Researcher: The target is an N-acetyltransferase domain-containing protein from Candidatus Thorarchaeota: MIRRVQLNDIDDIMVIERQSFPIPWEYSIFLNICLHCGEKTSSKSKALFMDVMEKNGRVIGYAVWELDSSKSRGHILNLAIQQDERRRGNGRILLTHVINHLRSNGIRLCRLEVRESNIPARALYEGYGFIVSSKISEYYFDEDAIVYTLYL

The starting minibinder is: MKKRIMRYKARALVFKEKTEDGKIIYRIYLIDPKTREQKKIILEYPSSVNVIIDDEDDSVTITVEE

The predicted pose of the binder on its target:
Amino acid sequence: MIRRVQLNDIDDIMVIERQSFPIPWEYSIFLNICLHCGEKTSSKSKALFMDVMEKNGRVIGYAVWELDSSKSRGHILNLAIQQDERRRGNGRILLTHVINHLRSNGIRLCRLEVRESNIPARALYEGYGFIVSSKISEYYFDEDAIVYTLYL
Amino acid sequence: MKKRIMRYKARALVFKEKTEDGKIIYRIYLIDPKTREQKKIILEYPSSVNVIIDDEDDSVTITVEE
């Protein structure tokens, strides 16, 4: 089941976040997203959303995205599935939820960034229909990020 | 009246909070889209805050009057 994030989800979210990313987002980011979900920002054209995927009473995944109604653009800022729930179609289900929300709001394109080496995530997005639109190069010894776009 | 202009290359999440007595607090999270490193900016009781976000080049300009 996919539903809007609630305050008591954040501890489960933090477990998934820490297992999913070398540099996890802070607890306070998720707290503020939860408290302000769906509200327009100070820019007035942007709104931020977070939903969770629940299974057997626990959070197994989440997505954070924003839309910019003035530019008809969406952006997926974070998406993660609990490690033992991956490769079961859950990522595609969660993506479909986000994309349907963007479409219902008249959004014409969706963008996201993925580390070049994250092959499972790249396969998910490419299999969904995202195409490579640019690459974020890095001067340091770290790897590049791939920018994907889905036209809606 | 003191004016500050801050510029960053990051993605910004901006949260505006109003206290019971009508005062404003901004919490701004700047997130590097590549590394995911985060910076938090808290602006308490400013006279005005303007945040300009350019998602094409991940630029953020924050103008604060106190």

Modeller: Every structure and binding outcome here comes from computational prediction rather than measurement.

Researcher: Is the K34F version a better binder than the starting design?

Modeller: Yes, it is predicted to be, and it becomes the running best. The loop lysine lies against target I136, E138 and A145 and hydrogen-bonds to the E143 backbone. Phenylalanine nestles among target E113, I136, Y139, A145 and V147, a largely nonpolar patch that probably suits a ring.

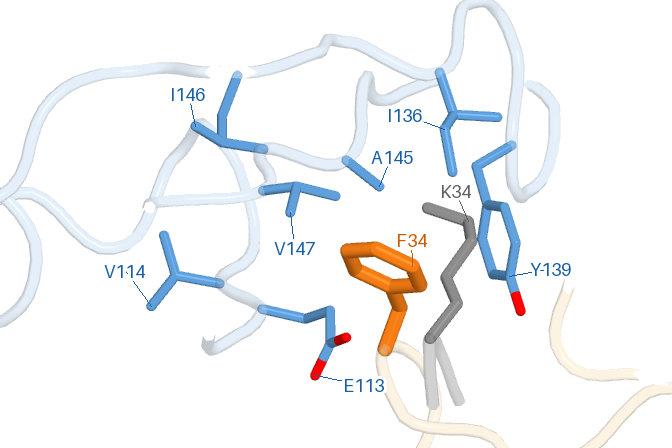
K34F near target E113, I136, Y139, A145 and V147, with the old side chain gray, the new one orange and target residues blue. In every panel, a dashed line is a polar contact in that particular model; the discussion ignores those that don't recur across predictions.

Researcher: True or false: Q38K would outperform the running best.

Modeller: False, it is predicted to fall far short. This strand 4 glutamine hydrogen-bonds to the target backbone at P24 and E26 and rests against W25 and I29. Lysine yields no reliable pose, perhaps because it cannot both donate and accept hydrogen bonds as an amide does.

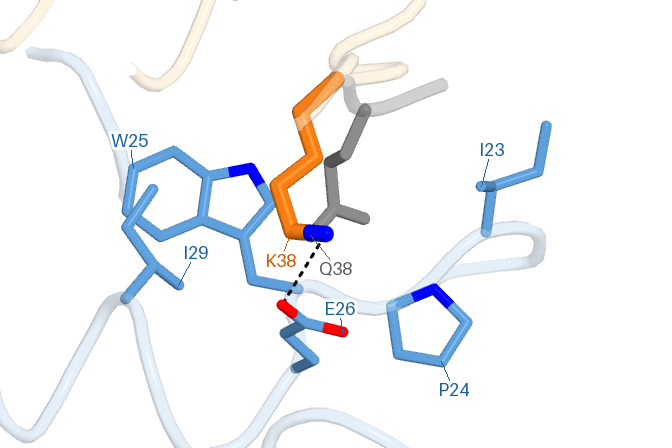
Q38K beside target P24, W25, E26 and I29.

Researcher: Is binding enhanced by K16S/E17Y/Y29V/R36E?

Modeller: No, predicted binding is greatly diminished, with no convincing placement. Binder K16 and E17 contribute little contact, but Y29 hydrogen-bonds to target S28 and N32, and binder R36 forms a salt bridge with target E17. Reversing that charge could cause repulsion, though the four effects cannot be separated.

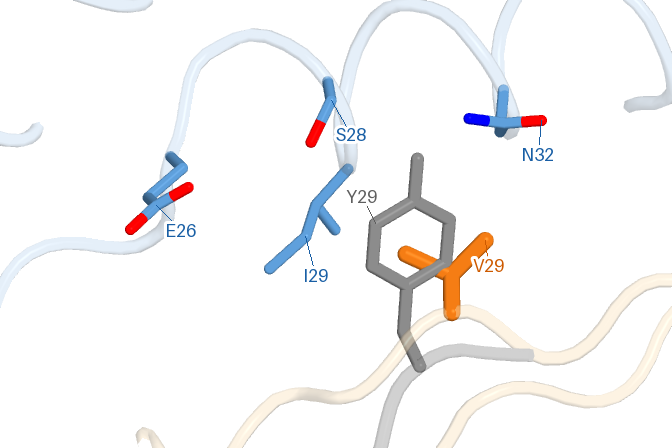
Y29V beside target E26, S28, I29 and N32.

Researcher: What happens to binding with Y29Q/F34R/R36W/Q38Y?

Modeller: It is expected to drop sharply. Four interface residues change together, including the loop phenylalanine and the salt-bridging arginine. No trustworthy pose remains to show which matters most.

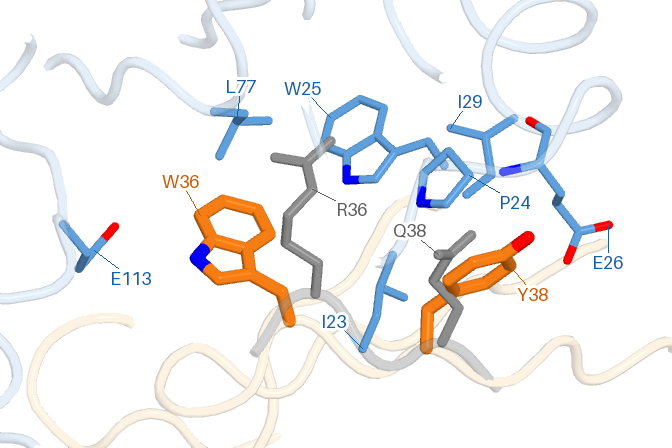
R36W/Q38Y laid onto the earlier design's pose, near target I23, P24, W25, E26 and I29.

Researcher: Is E17G/Y29F/F34L/Q38M a better binder than the running best?

Modeller: No, it is predicted to be far poorer. Binder F29 and M38 retain packing but lose their predecessors' hydrogen bonds, and L34 reaches only target A145. Binder position 17 has no lasting contact either way. The lost bonds and reduced loop packing may both contribute.

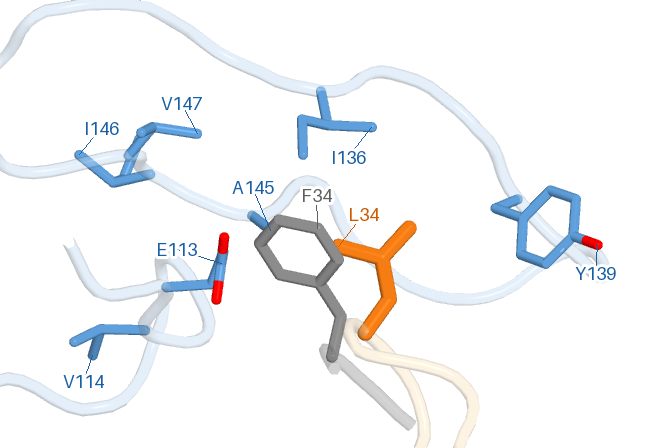
F34L near target E113, I136, Y139, A145 and V147.

Researcher: True or false: F34W/E37G would outperform the running best.

Modeller: False, it underperforms badly in the predictions. Tryptophan keeps most of the phenylalanine's neighbors, but binder positions 32, 34 and 35 all lose target Y139. Glycine replaces a glutamate with only glancing contacts and might loosen strand 4. Either substitution could be responsible.

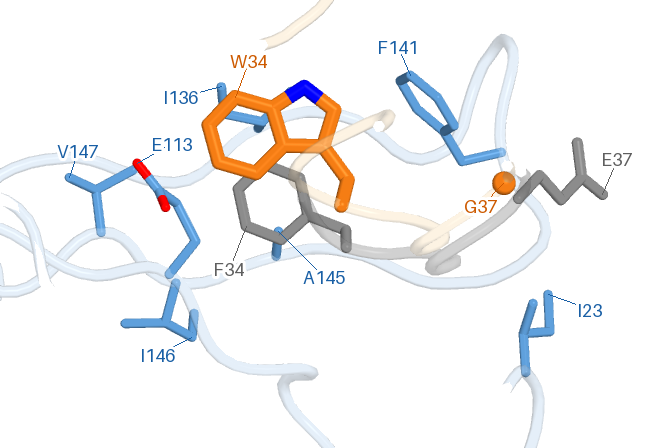
F34W/E37G near target I23, E113, I136, F141 and V147.

Researcher: Is binding enhanced by R11K/E17D?

Modeller: Yes, predicted binding is enhanced, and both strand 2 substitutions join the running best. Arginine pairs with target E113 and hydrogen-bonds to H75, whereas lysine pairs with target E66, despite nearby positive K46 and R111. Binder D17 gains a hydrogen bond to target H36. The credit cannot be divided.

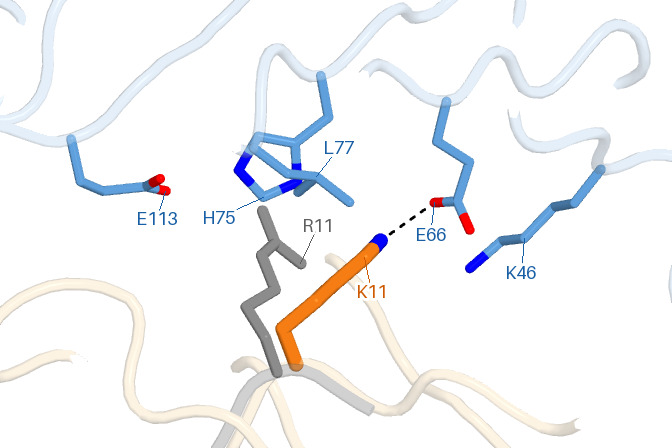
R11K among target K46, E66, H75, L77 and E113.

Researcher: What happens to binding with T61I?

Modeller: It is expected to stay put, so the running best stands. Neither side chain at this strand 6 position makes lasting contact with the target.

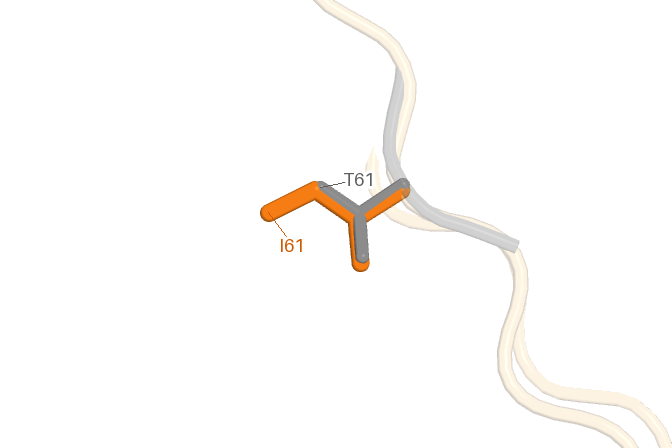
T61I, with no target residue close enough to draw.

Researcher: Is the R36K version a better binder?

Modeller: No, it is predicted to be much poorer. Arginine pairs with target E17, lies against F21 and I23 and hydrogen-bonds to the I23 backbone. Lysine merely grazes the target. Positive charge alone seems insufficient without arginine's reach and multiple hydrogen-bond donors.

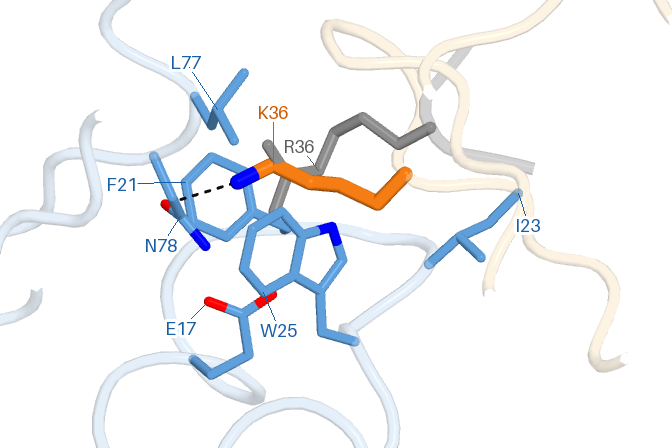
R36K near target E17, F21, I23, W25 and L77.

Researcher: True or false: L13F/E37L would outperform the running best.

Modeller: False, its computed binding is far worse. Binder position 13 expands from target L48 to touch W25, I29, I33 and L77 too, while binder position 37 loses its hydrogen bond and packing with target Y140. That loss, or crowding by the ring, may outweigh the added contact.

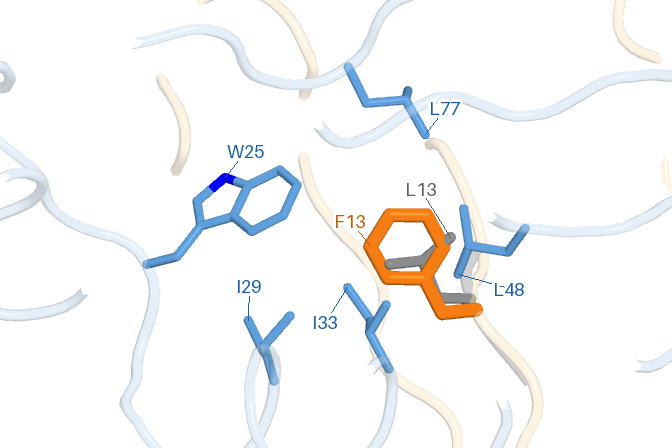
L13F among target W25, I29, I33, L48 and L77.

Researcher: Is binding enhanced by T35L/R36Y?

Modeller: No, modelled binding is greatly diminished. The loop threonine rests against target Y139 and Y140, while leucine finds no stable partner. Tyrosine touches target F141 but gives up arginine's salt bridge and backbone bond, plausibly a costly trade given R36K.

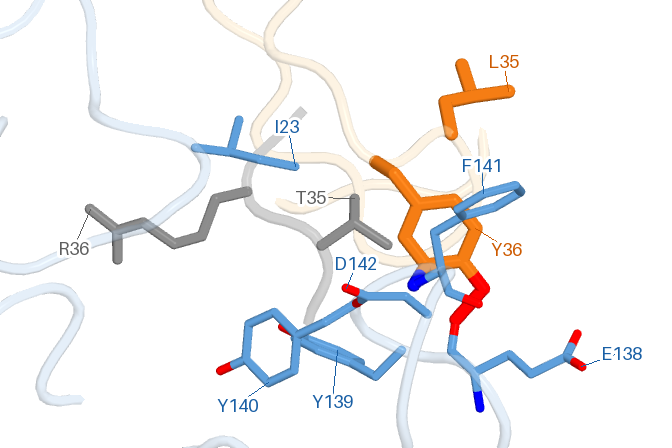
T35L/R36Y near target I23, Y139, Y140 and F141, with the old binder laid onto the new pose.

Researcher: What happens to binding with I31W?

Modeller: It is predicted to fall steeply. This strand 3 isoleucine fits against target W25 and I29. Tryptophan meets target W25 and L77, while binder K11 loses L77 and switches from target E66 to E113. The larger ring probably disturbs the neighboring fit.

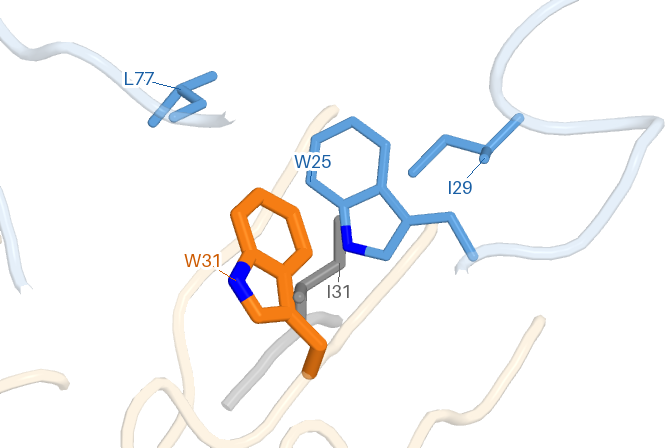
I31W beside target W25, I29 and L77.

Researcher: Is R27P a better binder than the running best?

Modeller: No, they are predicted to be on par, so arginine stays. Both residues only brush target N32. Proline often disrupts strands, but appears tolerated here in strand 3.

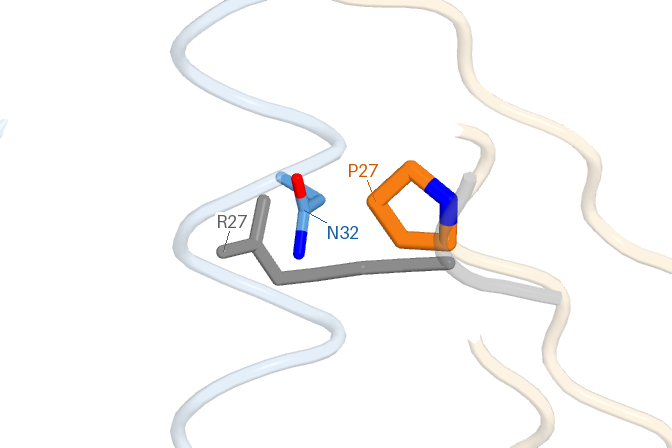
R27P near target N32.

Researcher: True or false: D17E/Y29F/D32R/R36K would outperform the running best.

Modeller: False, it is predicted to do far worse, and the pose shifts. Binder R32 still engages target Y139, but binder E17 and K36 lack stable contacts, and F29 loses the hydrogen bonds to target S28 and N32. R36K is damaging alone, so it may explain much of this.

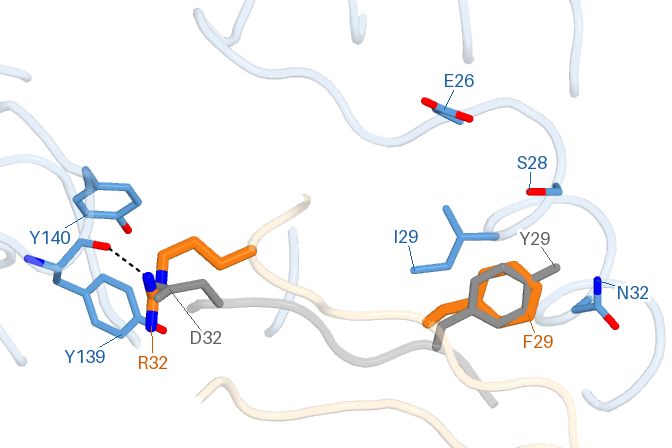
Y29F/D32R near target S28, I29, N32, Y139 and Y140.

Researcher: Is binding enhanced by I52T/D58F/S59D/T61I?

Modeller: Yes, predicted binding is enhanced, and all four enter the running best. On strand 6, position 58 trades a salt bridge with target R111 for packing against H75, R111 and E113. Binder E56 also gains a salt bridge to target R73. The other three substituted positions make no lasting contact, so the ring is a plausible cause, though it is not tested alone.

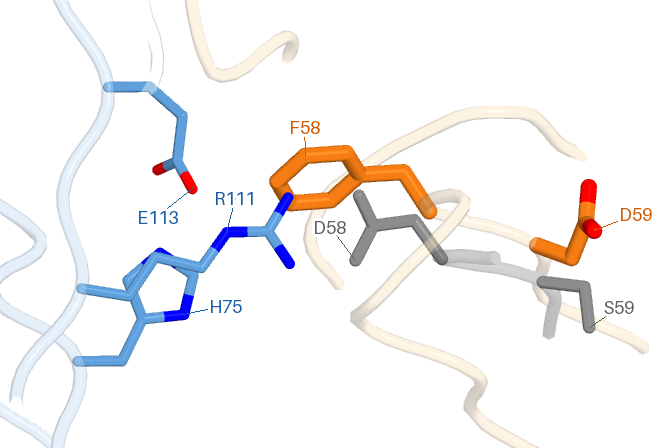
D58F/S59D with target H75, R111 and E113.

Researcher: What happens to binding with K11R?

Modeller: It is expected to go down, so lysine stays. Arginine leaves target E66 and returns to H75 and E113, while binder F58 loses its packing against target H75 and R111. The two binder side chains may compete for one patch.

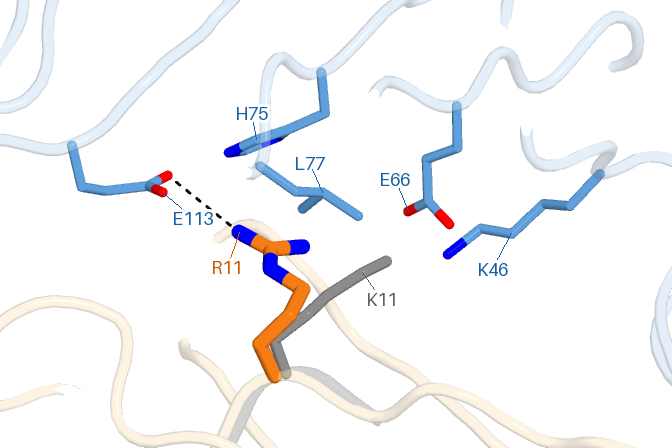
R11 replacing K11 near target K46, E66, H75, L77 and E113.

Researcher: Is D17Y/Y29E a better binder than the running best?

Modeller: No, it is predicted to be poorer. Binder Y17 lies against target H36 and moves its hydrogen bond to N32. Binder E29 keeps only target I29, losing the bonds to S28 and N32. The new tyrosine apparently fails to compensate for the old one.

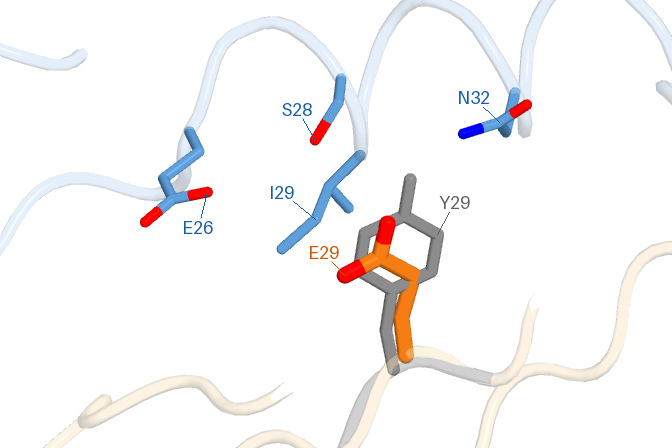
Y29E beside target E26, S28, I29 and N32.

Researcher: Which design is best overall?

Modeller: The one carrying R11K/E17D/K34F/I52T/D58F/S59D/T61I, which has a confidently modelled interface and is predicted to bind far better than the start: MKKRIMRYKAKALVFKDKTEDGKIIYRIYLIDPFTREQKKIILEYPSSVNVTIDDEDFDVIITVEE

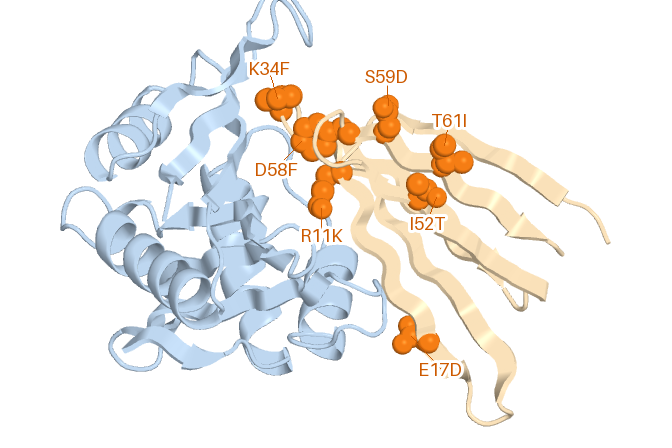
The final complex, with the target pale blue, the binder pale orange and side chains that differ from the start as orange spheres.

Researcher: What does this target want from a binder?

Modeller: The predictions favor arginine at binder position 36 to reach target E17 and the I23 backbone, glutamine at 38 for the target backbone at P24 and E26, and compact isoleucine at 31 against target W25 and I29. They also favor phenylalanine at 34 against target I136, Y139 and A145, and lysine at 11 paired with target E66.

With less certainty, since these only change in groups, they favor tyrosine at 29 for target S28 and N32, aspartate at 17 for target H36, and phenylalanine at 58 against target H75, R111 and E113. Binder L13 and F15 supply nonpolar packing around target L48, while binder D32 and T35 meet target Y139 and Y140.

The predictions argue against lysine at binder position 36 or 38, tryptophan at 31, arginine at 11 alongside F58, and combinations that strip hydrogen bonds from positions 29, 37 or 38.